# Mutating an antibody against RNA polymerase subunit omega

The starting design was an antibody Fv modelled against the omega subunit of DNA-directed RNA polymerase from Candidatus Scalindua sp. All structures and binding changes described here were computed, not measured.

Target sequence: MPYNMEELAKKAGGTFRFTTLLIRRARELANNAPILVDSDSNDPIEIALEEFASGKISLVDDEPKKIE

Starting heavy and light chains: VH: QVQLQQSGGGSVKPGGSLKLSCSASGFTFKYYQISWVRQTPEKRLEWVASMRLSGNTHYPDTVKGRFTISRDTVKNIVYLQMSSLRSEDTAMYYCVRIYLVNYYWGQGTTVTVSS VL: DVLLTQTPLSLPVSLGEQASISCRSSQSLLDSNGNNRLEWYLQKPGQSPKLLIYKASNRLSGVPDRFSGSGSGTDFTLKISRVEAEDLGIYYCFQKLSGRLTFGGGTKLEIK

Computed backbone of the complex, before any changes:
């Protein structure tokens, strides 16, 4: 299923927070952070989206954090 | 400085077995997809095993049941156990870390299967 | 499994000419987000393969703009607008869906 972006933005606490989470996580991935999901993507923004949609990350103090 | 150091190749007779090793530095295998790819003498590239970061493994039909990928997360080594080897398995074997657009290839190890 | 069929297997060219390489997939590589999950690699003698293009048309940083990828679904093309000596080698198309990797048979780009 394609991701429901409106639902994900709401889960993140709004569109701005959602976008901030994705951009910051993508930056971490571009700097060799461990990927937290099985992904076929080369794109760190897509991977960050997959991680958030799968409940593997959240935004804590405006920083992406790993959820165990 | 990601590095993949391979070992364990050599010559065997048909029906024989070999275990290839791929040792990592600069990262841990637990969080990355690792694949084994071989290049035949005819320069074809053939995938032979993958382990996803979840630990799920995948094989093409050509080696399924004969090859096993595994990892030791304490030693940070990925293995390819090859059994029931055939002459068509003769190739240069590479371990490959797949990460975004940064694919890191080991140096390769030669496997020769001949009488 | 996904099969990738490349044509031609050998492509002799003169320097400065255009080269065109075709890759056909046995099943669609278009994902649910509208991206074509096809990549192109170049292997120069004595080197490991290097990524040139991902998502069918996105050039990797540092790849000259004379390289262009196109196509969708099952039919893909790599074009080199003006072949240079550094472009010679074997080109592979590639996909990695679900952790299963498939390479095309390779196209050797060589001087006439």
């Amino acid at each position: 299923m394609p991701y429901n972006m409106e639902e994900l933005a709401k889960k993140a606490g709004g569109t701005f927070r959602f976008t901030t989470l994705l951009i910051r996580r993508a930056r971490e991935l571009a700097n060799n952070a461990p990927i937290l999901v099985d992904s076929d993507s080369n794109d760190p923004i897509e991977i960050a989206l997959e991680e958030f949609a799968s409940g593997k990350i959240s935004l804590v103090d405006d920083e992406p954090k790993k959820i165990e | 400085q990601v590095q993949l150091q391979q070992s364990g190749g050599g010559s065997v007779k048909p029906g024989g077995s070999l275990k290839l090793s791929c040792s990592a530095s600069g990262f841990t295998f637990k969080y990355y997809q690792i694949s084994w790819v071989r290049q035949t003498p005819e320069k074809r590239l053939e995938w032979v095993a993958s382990m996803r970061l979840s630990g799920n493994t995948h094989y093409p039909d050509t080696v399924k049941g004969r090859f096993t990928i595994s990892r030791d997360t304490v030693k940070n080594i990925v293995y390819l156990q090859m059994s029931s080897l055939r002459s068509e398995d003769t190739a240069m074997y590479y371990c490959v870390r797949i990460y975004l657009v940064n694919y890191y290839w080991g140096q390769g190890t030669t496997v020769t299967v001949s009488s | 499994d996904v099969l990738l069929t490349q044509t031609p297997l050998s492509l002799p060219v003169s320097l400065g000419e255009q080269a065109s390489i075709s890759c056909r997939s046995s099943q669609s590589l278009l994902d649910s987000n509208g991206n074509n999950r096809l990549e192109w690699y170049l292997q120069k003698p004595g080197q490991s393969p290097k990524l040139l293009i991902y998502k069918a048309s996105n050039r990797l940083s540092g790849v000259p703009d004379r390289f262009s990828g196109s196509g969708s679904g099952t039919d893909f093309t790599l074009k080199i607008s003006r072949v240079e000596a550094e472009d010679l080698g074997i080109y592979y198309c590639f996909q990695k869906l679900s952790g299963r990797l498939t390479f095309g048979g390779g196209t050797k780009l060589e001087i006439k």

Numbering runs sequentially along each chain. The antibody sat mainly on a target loop running from Asn32 to Asp43, with a hydrophobic stretch followed by an acidic one. Heavy Tyr99 packed on target Asn32 and Ile35 and hydrogen-bonded to the backbone of Leu29 and Ala33. Heavy Arg52, Leu53 and Ser54 gathered around target Asp38, while both chains surrounded target Asn42. Light Arg37 and Lys55 formed salt bridges with target Glu46 and Asp43, respectively.

Each round was compared with the parent sequence, the best design up to that point.

## Round 1: heavy arginine 52 to lysine and leucine 53 to tryptophan

These mutations left predicted binding essentially unchanged, and neither was kept. In CDR-H2, heavy Lys52 preserved the salt bridge to target Asp40 but lost the hydrogen bond to the Ser39 backbone. Heavy Trp53, despite its size, packed only on target Leu36, whereas leucine had spanned Ile35 to Asp38. A new hydrogen bond from heavy Asn56 to target Asp38 may have compensated.

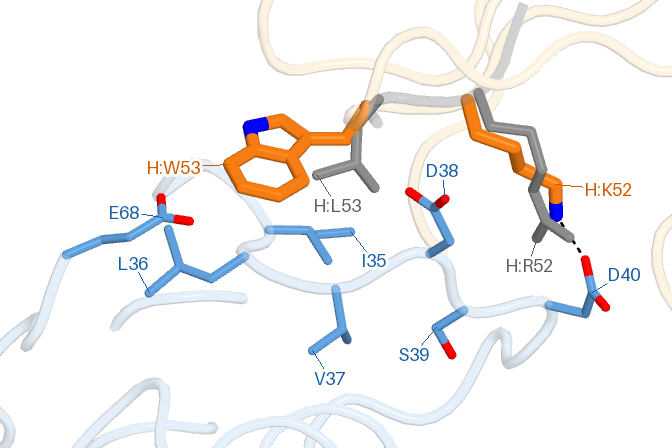
Heavy arginine 52 to lysine and leucine 53 to tryptophan beside target Ile35 to Asp40, with old side chains gray, new ones orange and target residues blue. Dashes in these pictures mark polar contacts in a single prediction; the description keeps to bonds found in a majority of the models.

## Round 2: heavy valine 101 to threonine and light leucine 97 to serine

The computed result was tighter binding, and both mutations entered the parent sequence. Heavy Thr101 packed on target Asn42 as valine had, and light position 97 still only grazed target Asp40. The gain may have been indirect: light Lys96 now packed on target Asp40 and hydrogen-bonded to Asn42, although heavy Tyr103 and light Tyr54 loosened from that asparagine.

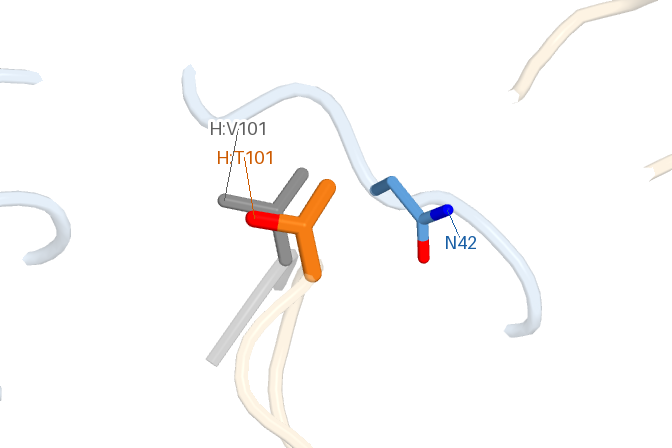
Heavy valine 101 to threonine beside target Asn42.

## Round 3: light serine 97 to histidine and serine 98 to glutamate

Predicted affinity was about the same, so the parent sequence stayed. In CDR-L3, light His97 remained marginal to target Asp40. Light position 98 bonded to that aspartate through its backbone, which may explain why even an acidic side chain was tolerated.

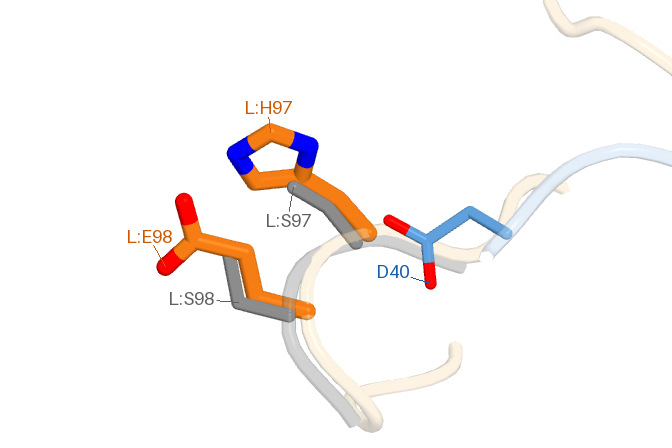
Light serine 97 to histidine and serine 98 to glutamate beside target Asp40.

## Round 4: heavy threonine 101 to aspartate and light glutamate 39 to valine

The pair compromised predicted affinity and was discarded. Heavy Asp101 added a hydrogen bond to target Asn42, but light Val39 could not make the one glutamate had supplied. Moving the carboxylate was apparently a poor trade, though either mutation could have been responsible.

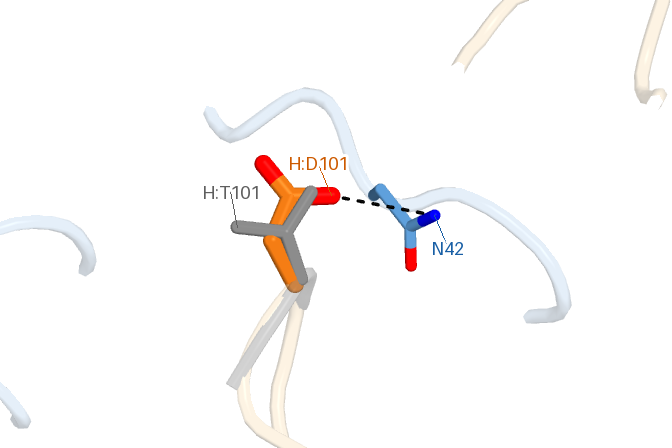
Heavy threonine 101 to aspartate beside target Asn42.

## Round 5: heavy tyrosine 32 to lysine and light tyrosine 54 to isoleucine

These mutations left modelled binding much as it was and were dropped. Heavy position 32 stayed at the fringe, with lysine brushing target Asn32 to Pro34. Light Ile54, in the framework, packed more closely on target Asn42, whose hydrogen bond to light Glu39 gave way to one with heavy Tyr103.

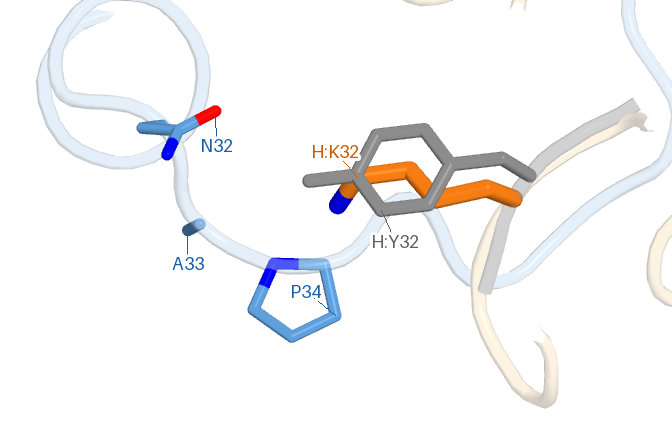
Heavy tyrosine 32 to lysine beside target Asn32, Ala33 and Pro34.

## Round 6: heavy threonine 101 to valine and light serine 98 to glutamate

The calculation gave virtually unaltered binding, and the parent sequence stood. Heavy Val101 still packed on target Asn42, and light Glu98 retained the backbone bond to target Asp40. Valine and threonine have similar shapes, so the hydroxyl introduced in round 2 seemed dispensable.

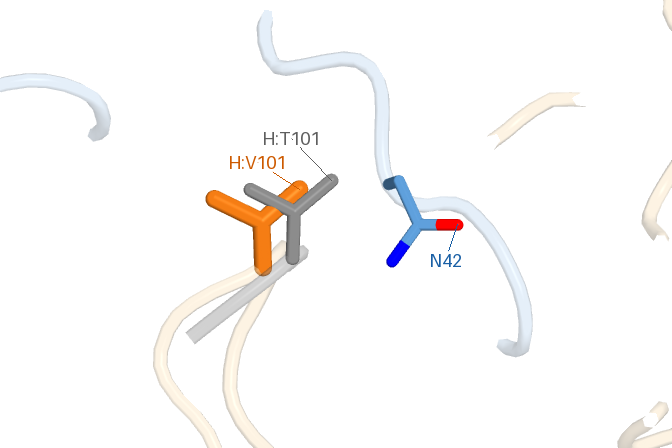
Heavy threonine 101 to valine beside target Asn42.

## Round 7: heavy arginine 52 to lysine and light serine 97 to histidine

Predicted affinity fell, and neither mutation was kept. Heavy Lys52 packed on target Asp38 but lost both the Ser39 backbone bond and, unlike in round 1, the Asp40 salt bridge. Light His97 hydrogen-bonded to target Asp40 instead, while light Lys96 released Asn42. Both mutations had appeared in neutral pairs, suggesting that their effects depended on context.

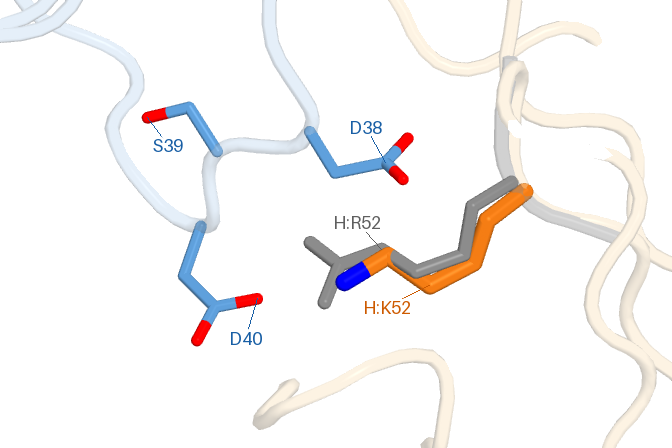
Heavy arginine 52 to lysine beside target Asp38, Ser39 and Asp40.

## Round 8: heavy arginine 52 to isoleucine and tyrosine 103 to valine

This combination reduced predicted affinity and was set aside. Heavy Ile52 packed on target Asp38 but offered nothing polar to Ser39 or Asp40, and heavy Ser54 lost a hydrogen bond to Asp38. Heavy Val103 gave up tyrosine's faint contact with target Asn42. Leaving the aspartates with fewer partners plausibly contributed.

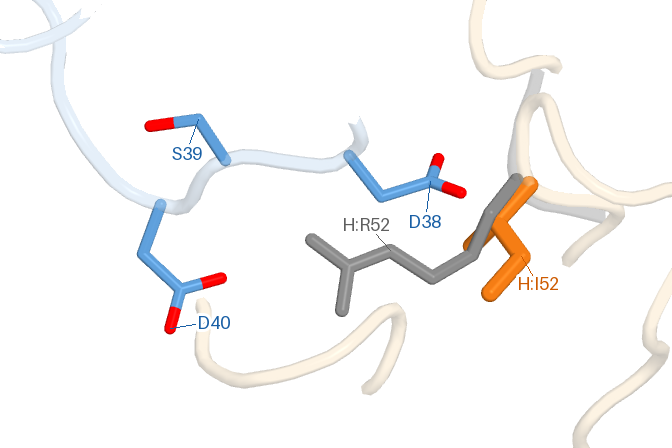
Heavy arginine 52 to isoleucine beside target Asp38, Ser39 and Asp40.

## Round 9: heavy tyrosine 99 to valine and tyrosine 103 to leucine

These CDR-H3 mutations greatly weakened predicted binding and were rejected. The antibody could not be placed reliably, so the new contacts were unknown. Valine lacks the ring and hydroxyl with which heavy Tyr99 had engaged target Leu29, Asn32, Ala33 and Ile35. That made position 99 the likelier cause, though it was never mutated alone.

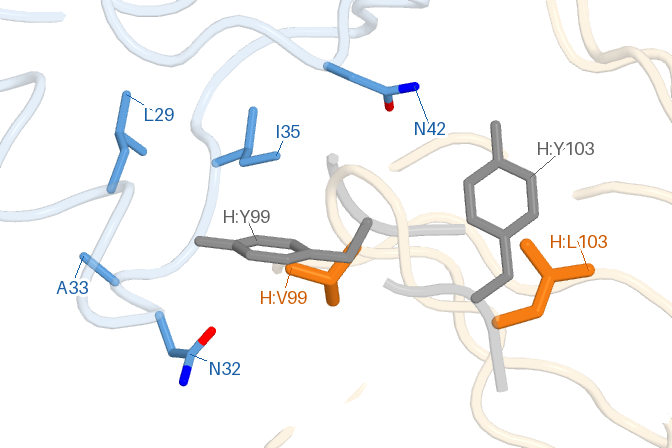
Heavy tyrosine 99 to valine and tyrosine 103 to leucine with target Leu29, Asn32, Ala33, Ile35 and Asn42.

## Round 10: heavy tyrosine 31 to phenylalanine and light serine 32 to glycine

Computed binding was about the same, and the parent sequence remained. Heavy Phe31 packed on target Pro34 just as tyrosine had, implying little need for the hydroxyl. Light position 32 made no lasting contact as either residue.

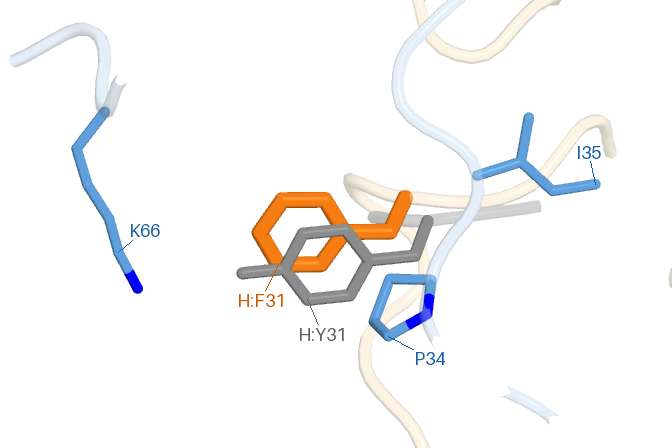
Heavy tyrosine 31 to phenylalanine with target Pro34, Ile35 and Lys66.

## Round 11: heavy tyrosine 31 to aspartate and serine 54 to asparagine

Predicted affinity was effectively unaltered, so neither mutation was retained. Even without a ring, heavy Asp31 packed on target Pro34. Heavy Asn54 kept the backbone bond to target Asp38 but lost the side-chain one, perhaps offset by a new salt bridge from heavy Arg52 to that aspartate.

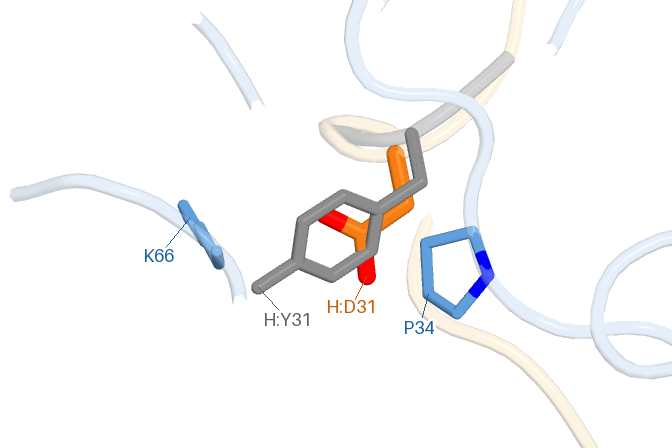
Heavy tyrosine 31 to aspartate with target Pro34 and Lys66.

## Round 12: heavy serine 54 to asparagine and light lysine 96 to threonine

The pair compromised predicted affinity and was dropped, with no dependable model of the complex. Light Lys96 had lain against target Asp40 and bonded to Asn42, and threonine has neither its reach nor its charge. Since heavy Asn54 had been tolerated in round 11, losing the lysine was the more probable cause.

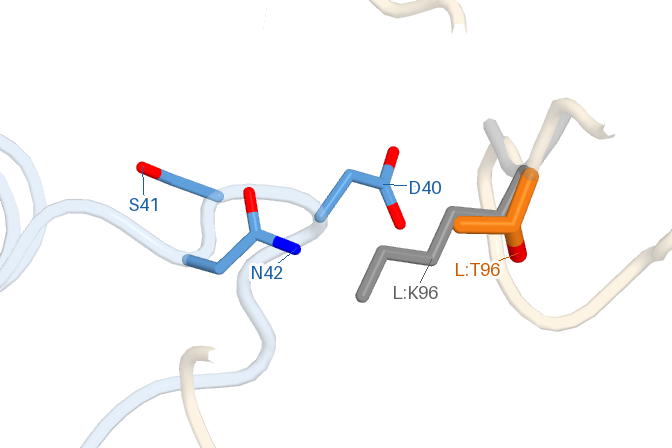
Light lysine 96 to threonine beside target Asp40, Ser41 and Asn42.

## Round 13: heavy glutamine 33 to arginine and arginine 52 to phenylalanine

These mutations strengthened predicted binding and joined the parent sequence. Heavy Gln33 had made no stable contact, but arginine there took over the salt bridge to target Asp40, while heavy Phe52 packed on target Asp38 and Ser39. Heavy Asn56 bonded to target Asp38 as heavy Leu53 withdrew from it. Unlike round 8, this pair replaced the charge it removed, which may explain the difference.

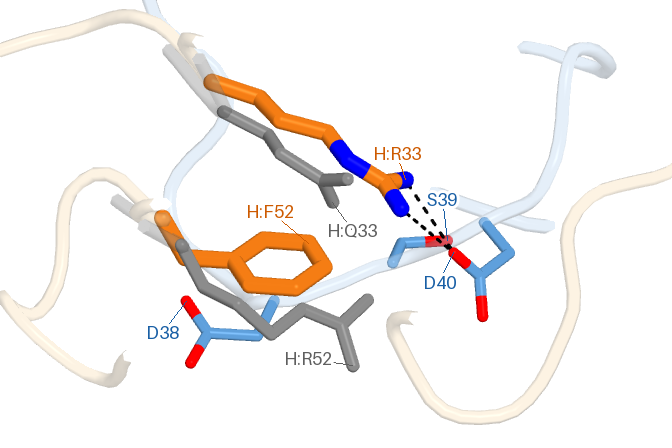
Heavy glutamine 33 to arginine and arginine 52 to phenylalanine beside target Asp38, Ser39 and Asp40.

## Round 14: light serine 32 to valine and serine 98 to tyrosine

The model showed little change in binding, and the parent sequence was kept. Light Val32 packed on target Met1 and Pro2, which serine had only skimmed, and light Tyr98 preserved the backbone bond to target Asp40. Any benefit may have been cancelled as light Glu39 and Lys96 lost their bonds to target Asn42.

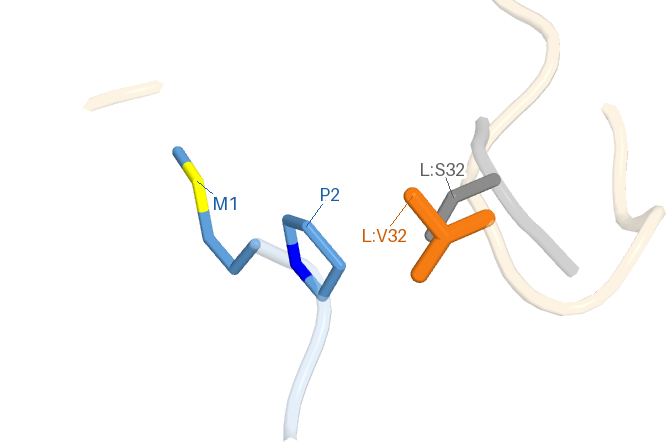
Light serine 32 to valine beside target Met1 and Pro2.

## Round 15: heavy arginine 33 to phenylalanine and phenylalanine 52 to arginine

Predicted affinity declined, and the swap was discarded. Heavy Arg52 formed salt bridges with target Asp38 and Asp40, but heavy Phe33 found no consistent contact, and the ring against target Ser39 was gone. Placement evidently mattered, since the parent arrangement engaged both side chains.

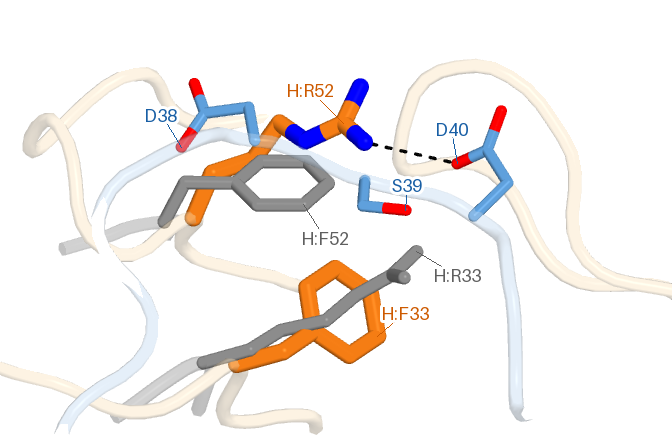
Heavy arginine 33 to phenylalanine and phenylalanine 52 to arginine beside target Asp38, Ser39 and Asp40.

## Round 16: heavy tyrosine 31 to aspartate and leucine 53 to isoleucine

The pair boosted predicted affinity and was carried forward. Heavy Asp31 maintained the packing on target Pro34, while heavy Ile53 covered both Pro34 and Ile35, where leucine had by then reached only Ile35. Isoleucine's branching may have suited this hydrophobic patch, but its contribution was not isolated.

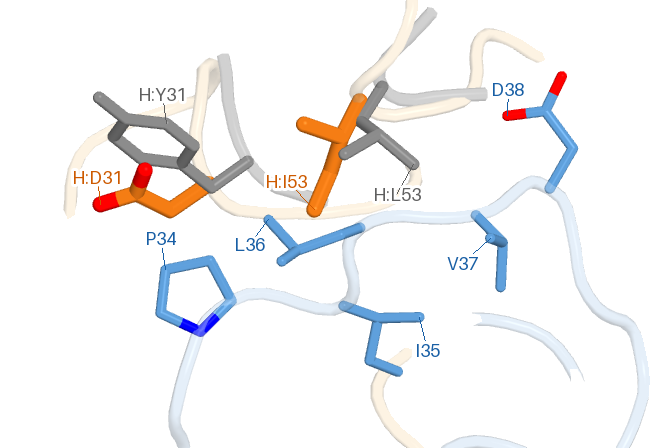
Heavy tyrosine 31 to aspartate and leucine 53 to isoleucine beside target Pro34 to Asp38.

## Round 17: heavy leucine 100 to isoleucine and asparagine 102 to glutamate

The computed outcome was tighter binding, and both mutations were kept. Heavy Ile100 retained leucine's packing on target Asn42 and also reached Ile47 in the adjoining helix. Heavy Glu102 just brushed target Asn32, where asparagine had made no regular contact. The added hydrophobic packing may have helped, although heavy Ile53 left target Pro34 and light Asn33 lost a bond to target Glu46.

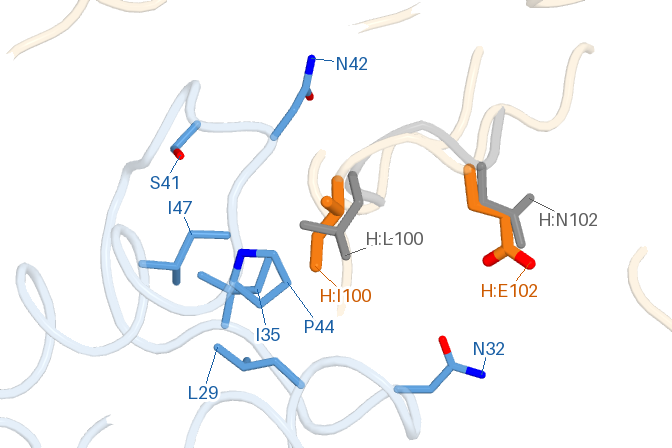
Heavy leucine 100 to isoleucine and asparagine 102 to glutamate with target residues including Asn32, Asn42 and Ile47.

## What this target wants from a binder

The best design combined the mutations of rounds 2, 13, 16 and 17. It had a confidently modelled interface and was predicted to bind far better than the starting design.

Final heavy and light chains: VH: QVQLQQSGGGSVKPGGSLKLSCSASGFTFKDYRISWVRQTPEKRLEWVASMFISGNTHYPDTVKGRFTISRDTVKNIVYLQMSSLRSEDTAMYYCVRIYITEYYWGQGTTVTVSS VL: DVLLTQTPLSLPVSLGEQASISCRSSQSLLDSNGNNRLEWYLQKPGQSPKLLIYKASNRLSGVPDRFSGSGSGTDFTLKISRVEAEDLGIYYCFQKSSGRLTFGGGTKLEIK

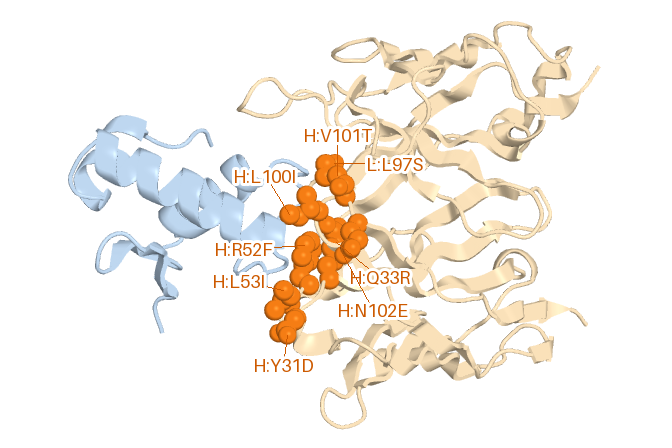
The final complex, with the target pale blue, the antibody pale orange and side chains that differ from the start as orange spheres.

The predictions favored positive charge around target Asp40, from heavy Arg33 and light Lys96, with an aromatic ring at heavy 52 against target Asp38 and Ser39. Heavy Ser54 and Asn56 supplied hydrogen bonds to target Asp38, and light Glu39 and Lys96 to target Asn42. On the hydrophobic side, the favored design had tyrosine at heavy 99 and isoleucines at heavy 53 and 100, facing target Ile35 and Ile47 respectively. Heavy 31 and light 32 and 98 accepted varied side chains.

Because mutations came in pairs, individual effects remained inferences. With that caution, the predictions argued against shrinking heavy Tyr99 or light Lys96, moving the carboxylate from light 39 to heavy 101, or removing an arginine from target Asp40 without supplying another well-placed positive charge.